# Shaping a minibinder against a bacterial ferredoxin domain

Our target is a (2Fe-2S) ferredoxin domain-containing protein from a Bacteroidales bacterium, possibly just one domain of it: MSNVEPKIKVNICLGSSCFARGNKELVKELNEFFMRHHLLEYIDFKGTRCFGECKDGPFCKIDDKLLSFHSVTEVISFLKQNYPIFNKIDL

And here is our starting point, a minibinder of 70 residues: GSSSGGGGELDFAPLSKEAAKAVKKMRSGESAKEDIEKLLSMAEEAFEPEEAKEIVDVALDAADKVVADS

The two are predicted to dock like this:
Amino acid sequence: MSNVEPKIKVNICLGSSCFARGNKELVKELNEFFMRHHLLEYIDFKGTRCFGECKDGPFCKIDDKLLSFHSVTEVISFLKQNYPIFNKIDL
Amino acid sequence: GSSSGGGGELDFAPLSKEAAKAVKKMRSGESAKEDIEKLLSMAEEAFEPEEAKEIVDVALDAADKVVADS
């Protein structure tokens, strides 16, 4: 059985405005979590400058979906609900 | 070798690996100056120098916590 899948794209806004709004803490916790659980094999984790819509709240884009999360737990829950691979990983 | 990624994006996978190397060197008493300069160079490909400093600090802090737990 071949398990060749594209990585899940996770883009976080790292512009100074988004950092001030809380993305500094979120990206730190996500980076820590992804490293600790070796999820970077499955996740294409990138940071970009502002998406141009930072005032509307969402600071994270997952596979072209612009989303707003308040914690790492919400990100992980979203991933488990939308990407079955995370149900096989003991988190 | 030199390989270029897409412009305007910072990949956390290589950044986090370099940050972990830097943290391990600092914990063992070795100089991590070159590693930190490489981290800044990676971040400055997509961000202004002031922003890149913040991003590298985040990567180092996260790597430090992961290294401490291992």
């Amino acid at each position: 059985m071949s398990n060749v899948e594209p990585k899940i794209k996770v883009n976080i806004c790292l512009g100074s405005s988004c950092f001030a709004r809380g993305n500094k803490e979120l990206v730190k916790e996500l980076n820590e979590f992804f490293m600790r659980h070796h999820l970077l094999e499955y996740i294409d984790f990138k940071g970009t400058r502002c998406f141009g819509e930072c005032k509307d709240g969402p600071f994270c884009k997952i596979d072209d979906k612009l989303l707003s999360f308040h914690s790492v737990t919400e990100v992980i829950s979203f991933l488990k609900q939308n990407y079955p691979i995370f149900n096989k990983i003991d988190l | 070798g030199s390989s270029s990624g897409g412009g305007g994006e910072l990949d956390f996978a290589p950044l986090s690996k370099e940050a972990a190397k830097a943290v391990k060197k600092m914990r063992s008493g070795e100089s991590a100056k070159e590693d930190i300069e490489k981290l800044l160079s990676m971040a400055e490909e997509a961000f202004e120098p002031e922003e890149a400093k913040e991003i590298v600090d985040v990567a180092l802090d996260a790597a430090d916590k992961v290294v401490a737990d291992s």

Let's walk around the site. The target offers a strand running through Phe45, Lys46 and Gly47, nearby loops bearing Leu14 and Arg49, and a helical face stretching from Lys24 to Arg36. The binder lays its N-terminal loop and the start of its first helix along the strand, and sets its third helix against the helical face.

Every structure and every change in binding here comes from computation, not experiment. Each variant is built on, and compared with, the best design so far, which I'll call the working design.

## 1. E48D and D69S

Against the starting design, E48D with D69S is predicted to give a much poorer binder. The binder's loop residue Glu48 only grazes target Arg49, while its Asp69, late in the third helix, forms a salt bridge with target Arg36. Aspartate shortens the first side chain, and serine removes the second's charge. The variant has no reliable pose, so we can't say which mutation matters. We keep neither.

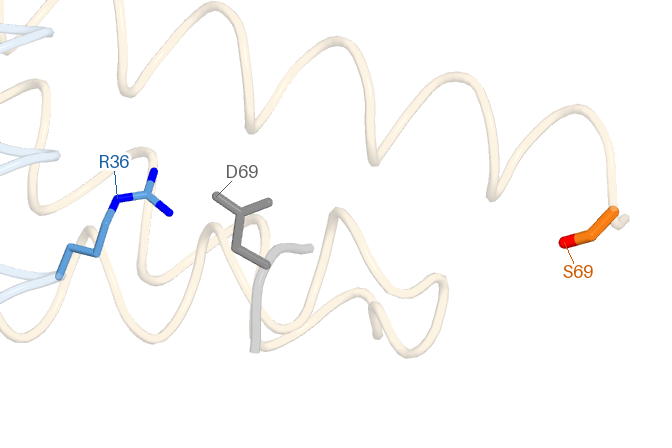
D69S beside target Arg36, with the variant laid onto the earlier pose; in these close-ups the old side chain is gray, the new one orange and the target's residues blue. Here and below, any dashes link polar atoms that lie close in one sampled model; only those that persist from model to model count as bonds in the text.

## 2. I55E and D61N

According to the prediction, the I55E, D61N variant binds worse than the working design. Both positions lie in the binder's third helix. Ile55 rests on target Leu14, whereas Glu55 lies against target Phe19 instead. Neutral Asn61 gives up the salt bridge that Asp61 makes with target Lys28. Losing either a hydrophobic contact or a charge pair could explain the result, and we drop both mutations.

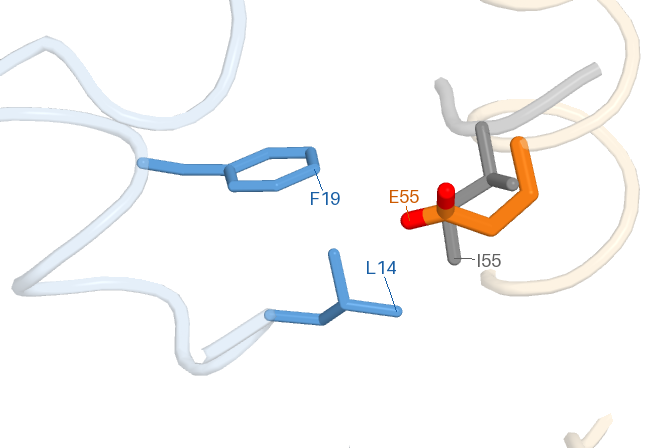
I55E with target Leu14 and Phe19.

## 3. F12D

For F12D, the predicted effect on binding is strongly unfavorable. Phe12, in the binder's first helix, nestles among target Leu14, Val27, Phe45 and Lys46, and its backbone hydrogen-bonds to that of Phe45. With aspartate, the model finds no dependable pose. A short, charged side chain probably suits this largely hydrophobic patch poorly. Phenylalanine stays.

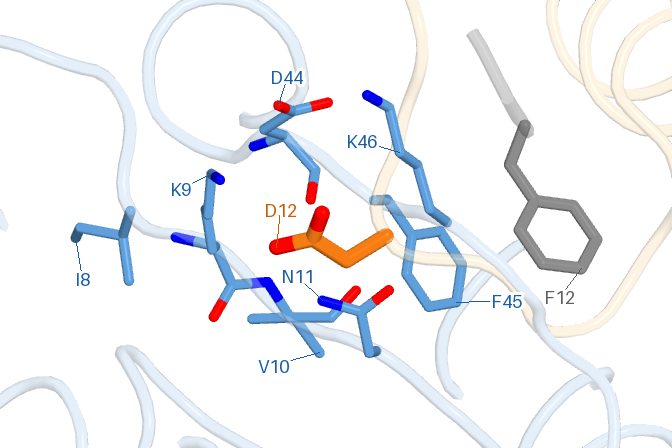
F12D laid onto the earlier pose, with target residues including Asp44, Phe45 and Lys46.

## 4. F12M and S16L

Together, F12M and S16L are predicted to make a better binder than the working design. Binder Met12 keeps the backbone hydrogen bond and the contacts with target Leu14, Phe45 and Lys46, trading Val27 for Gly47.

One helical turn along, binder Ser16 hydrogen-bonds to target Asn31 and touches Met35. Leucine gives up that bond but spreads across target Asn31, Met35, Leu40 and Phe45. Elsewhere, binder Glu51 gains hydrogen bonds to the target's own Ser16. Broader hydrophobic packing is a plausible explanation, though we can't divide the credit. Both mutations enter the working design.

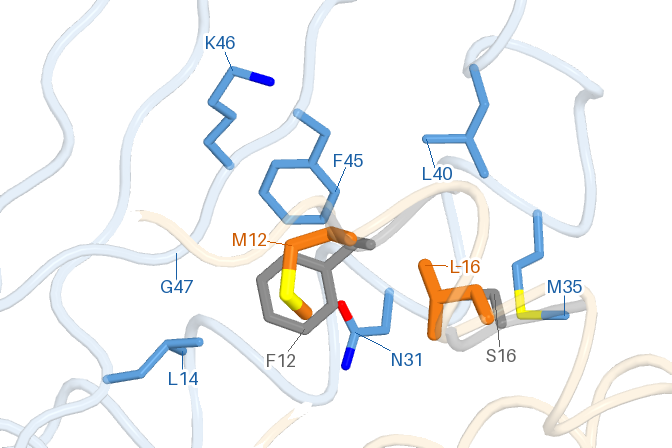
F12M and S16L among target Leu14, Asn31, Met35, Leu40 and Phe45.

## 5. L16K

The L16K variant is predicted to bind far worse than the working design. The binder's lysine still reaches target Met35 and Leu40, but loses leucine's contacts with Asn31 and Phe45. Binder Met12 also slips away from target Leu14 and Gly47. I read this as a patch that welcomes a branched hydrocarbon and accommodates a charge badly. We hold on to Leu16.

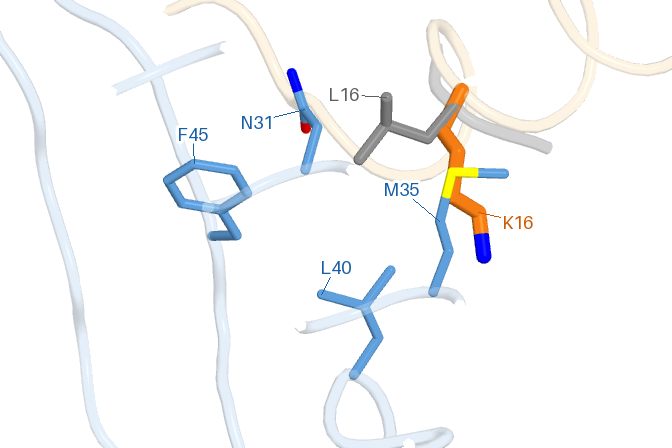
L16K with target Asn31, Met35, Leu40 and Phe45.

## 6. G1S

The computed effect of G1S on binding is neutral. This is the very tip of the binder's N-terminal loop, and neither glycine nor serine keeps any lasting contact with the target. The added hydroxyl seems to have nothing to engage, and the working design stays as it is.

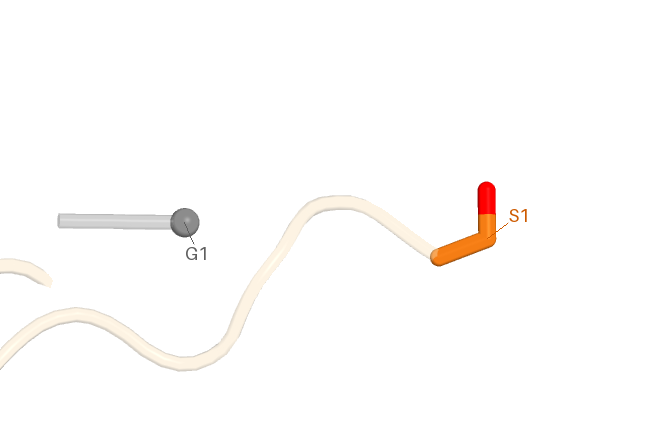
G1S, with the old binder laid onto the new pose and no target residue close enough to draw.

## 7. G7P

G7P is predicted to leave binding essentially unchanged. Proline restricts the backbone where glycine leaves it free, but at this point in the binder's loop neither residue settles against the target. We don't carry it forward.

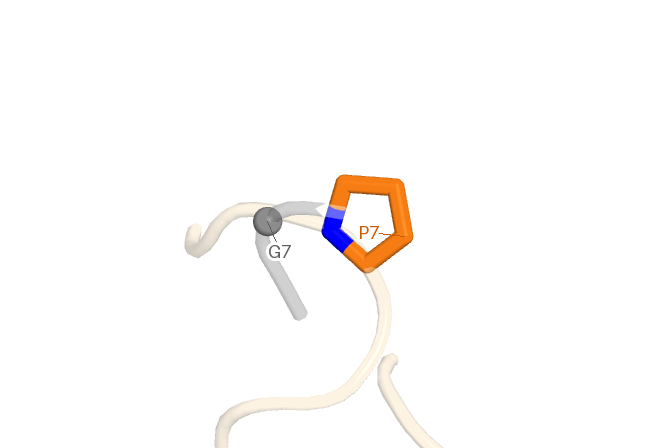
G7P, with the old binder laid onto the new pose and no target residue within drawing range.

## 8. F47L and A62H

In the prediction, the F47L, A62H variant binds far worse than the working design. The binder's loop residue Phe47 covers target Leu14, Gly47, Thr48 and Arg49, while leucine keeps only Leu14 and Arg49. In the third helix, His62 meets target Asn31 and Glu32 just as alanine does, but with much more bulk. Lost ring surface, crowding, or both could be responsible. Neither mutation is kept.

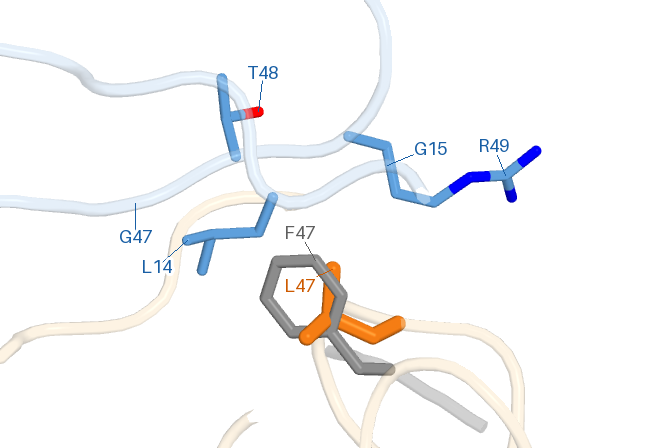
F47L with target Leu14, Gly15, Gly47, Thr48 and Arg49.

## 9. A20L

For A20L, the predicted effect is neutral. Ala20, in the binder's first helix, just brushes target Met35, and leucine reaches far enough to rest on it. That is a reasonable hydrophobic pairing, but notice that an extra contact need not bring a predicted gain. Alanine remains.

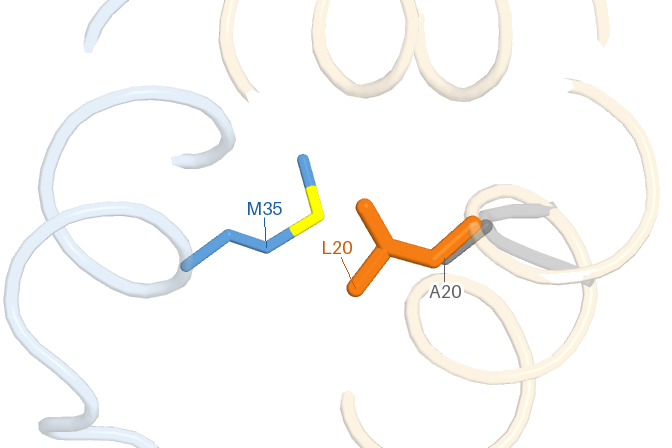
A20L next to target Met35.

## 10. A62G and D69P

A62G with D69P is predicted to give a binder about as good as the working design. Binder Gly62 loses alanine's packing on target Asn31 and Glu32, and Pro69 loses the salt bridge to target Arg36. Meanwhile, binder Lys65 picks up a backbone hydrogen bond with that arginine, which may compensate.

Think back to the first variant: the Asp69 salt bridge now looks dispensable, at least in this setting. We adopt neither mutation.

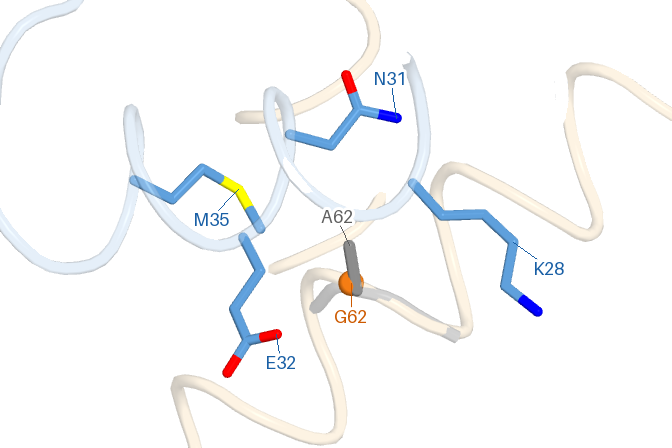
A62G with target Lys28, Asn31, Glu32 and Met35.

## 11. M12Y

According to the prediction, the M12Y variant binds much like the working design. The binder's tyrosine preserves the packing on target Leu14, Phe45 and Lys46, along with the backbone hydrogen bond. So this position appears to accept either a flexible hydrophobic chain or an aromatic ring. That hints that Leu16 drove the earlier gain, without proving it. Met12 stays.

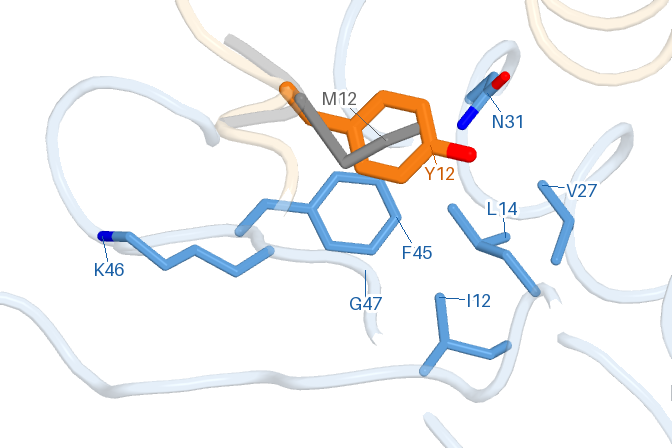
M12Y with target residues including Leu14, Phe45, Lys46 and Gly47.

## 12. A13T

The modelled effect of A13T is neutral. Ala13, in the binder's first helix, sits against target Leu40. The larger, more polar threonine makes only glancing contact with target Leu40, Ile43 and Phe45. There seems to be room for it but little to gain, so we keep alanine.

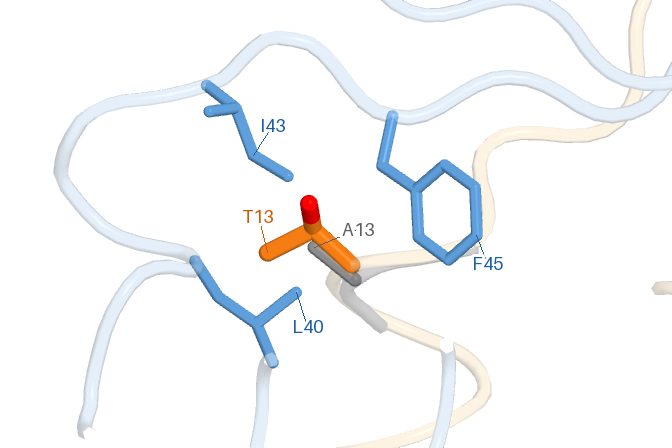
A13T with target Leu40, Ile43 and Phe45.

## 13. L10D and K65D

Against the working design, L10D with K65D is predicted to make a much poorer binder. The binder's loop residue Leu10 forms a backbone hydrogen bond with target Gly47, and its third-helix Lys65 lies against target Glu32. The variant has no trustworthy pose, so we can only reason from the old one. Asp10 might disturb the pairing with the strand, and Asp65 would put a negative charge beside a glutamate. We discard both.

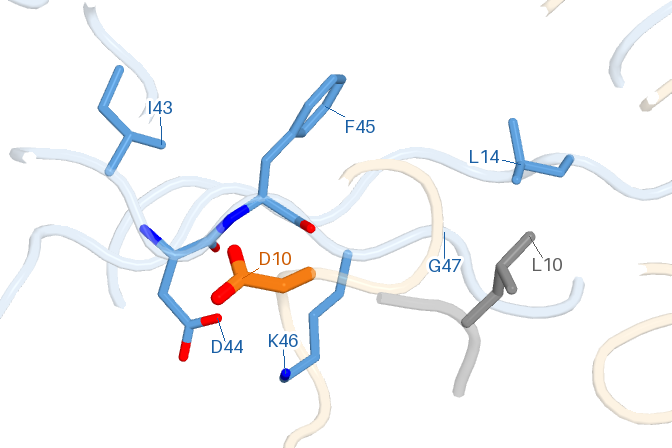
L10D laid onto the earlier pose, with target residues including Leu14, Phe45, Lys46 and Gly47.

## 14. S2P

The S2P variant is predicted to bind better than the working design. Yet neither serine nor proline, near the tip of the binder's N-terminal loop, has any sustained contact with the target. Elsewhere, binder Leu10 now packs against target Gly47, and binder Asp69 loses its packing on target Arg36. Proline might bias the loop's shape, but the contacts don't really explain the gain. Pro2 joins the working design.

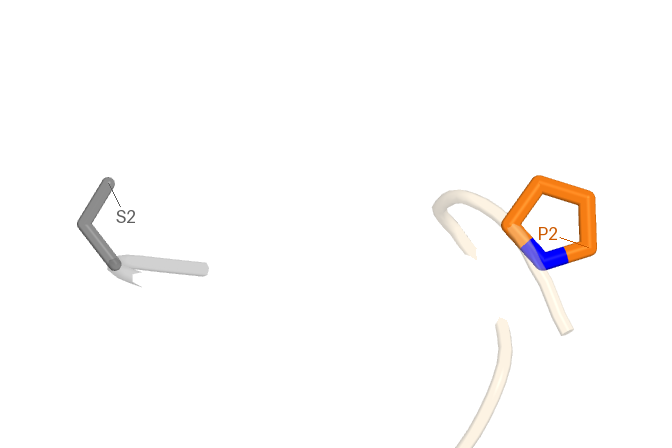
S2P, with the old binder laid onto the new pose and no target residue near enough to show.

## 15. L10H and E51A

For L10H with E51A, the predicted effect is strongly unfavorable. Binder His10 retains the backbone hydrogen bond to target Gly47 but loses leucine's packing there. In the binder's third helix, Glu51 hydrogen-bonds to target Ser16, including its backbone, and forms a salt bridge with target Arg49. Alanine can do none of that. The lost polar network is a natural suspect, but His10 may contribute too. Both are set aside.

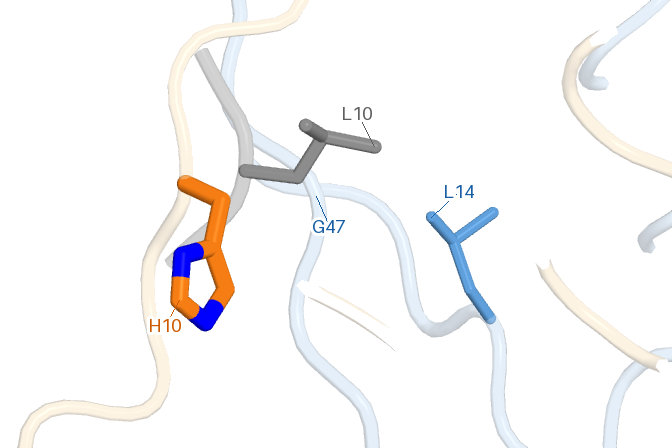
L10H with target Leu14 and Gly47.

## 16. E9N and L10R

E9N with L10R is predicted to give a poorer binder than the working design. Glu9, in the binder's loop, lies against target Lys46 and Thr48; asparagine stays on Lys46 and hydrogen-bonds to Thr48. Binder Arg10 keeps the backbone bond to target Gly47 but loses the packing, and binder Phe47 also parts from that glycine. Looser packing may be the cost, or perhaps the more positive charge near target Lys46. We keep Glu9 and Leu10.

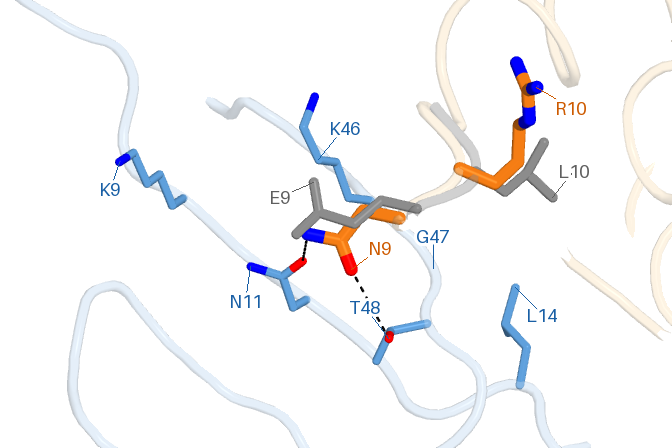
E9N and L10R with target residues including Lys46, Gly47 and Thr48.

## 17. F47V

According to the prediction, the F47V variant binds worse than the working design. Where the binder's phenylalanine spans target Leu14, Gly47, Thr48 and Arg49, valine merely skims Leu14 and Arg49. Binder Leu10 and Met12 also lose their packing on target Gly47. Because this mutation comes alone, it suggests that being hydrophobic isn't enough here, and that the ring's reach matters. Phe47 stays.

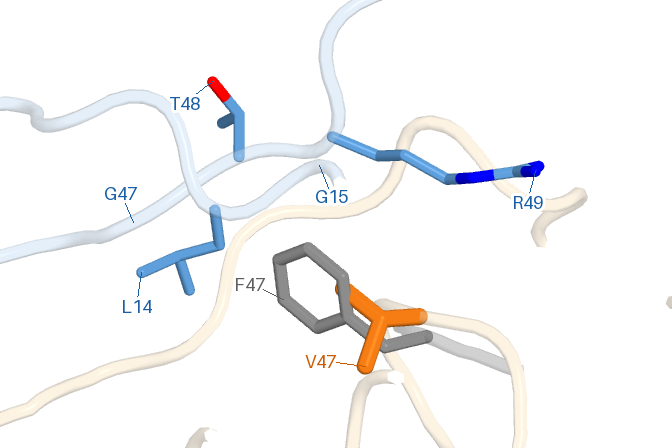
F47V with target Leu14, Gly15, Gly47, Thr48 and Arg49.

## What this target wants

The best design overall carries S2P, F12M and S16L: GPSSGGGGELDMAPLLKEAAKAVKKMRSGESAKEDIEKLLSMAEEAFEPEEAKEIVDVALDAADKVVADS

It is predicted to bind far better than the starting design, and its interface is modelled with confidence.

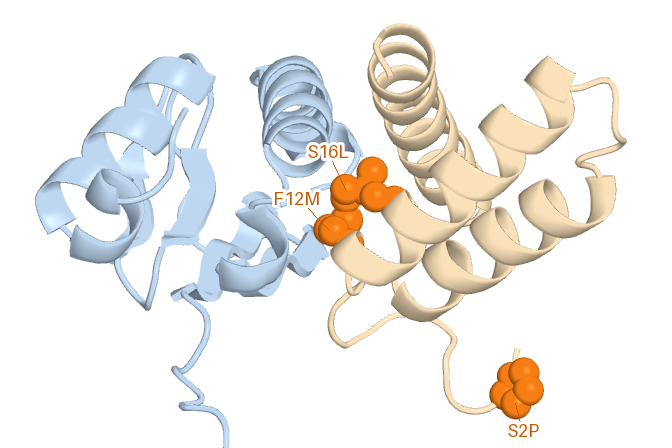
The final complex, with the target pale blue, the binder pale orange and the side chains that differ from the start as orange spheres.

So what should you take away? The predictions favor hydrophobic coverage around target Leu14, Met35 and Phe45. Binder position 12 wants a large, mostly nonpolar side chain, with methionine and tyrosine faring alike. Position 16 does well with leucine, and position 47 with phenylalanine. Alongside that packing, the backbones of binder residues 10 and 12 pair with target Gly47 and Phe45.

The predictions also favor keeping binder Leu10 by the strand, Ile55 on target Leu14, and Glu51 against target Ser16 and Arg49, though each was changed only together with another residue. Binder Val58 and Val66 rest on the target's helical face, but remain untested. Proline at binder position 2 is favored for reasons the contacts leave open, while positions 1, 7, 13 and 20 are indifferent to the substitutions tried.

Above all, the predictions argue against putting a charge into the hydrophobic patch, as with binder Asp12 or Lys16, and against shrinking the ring at binder position 47.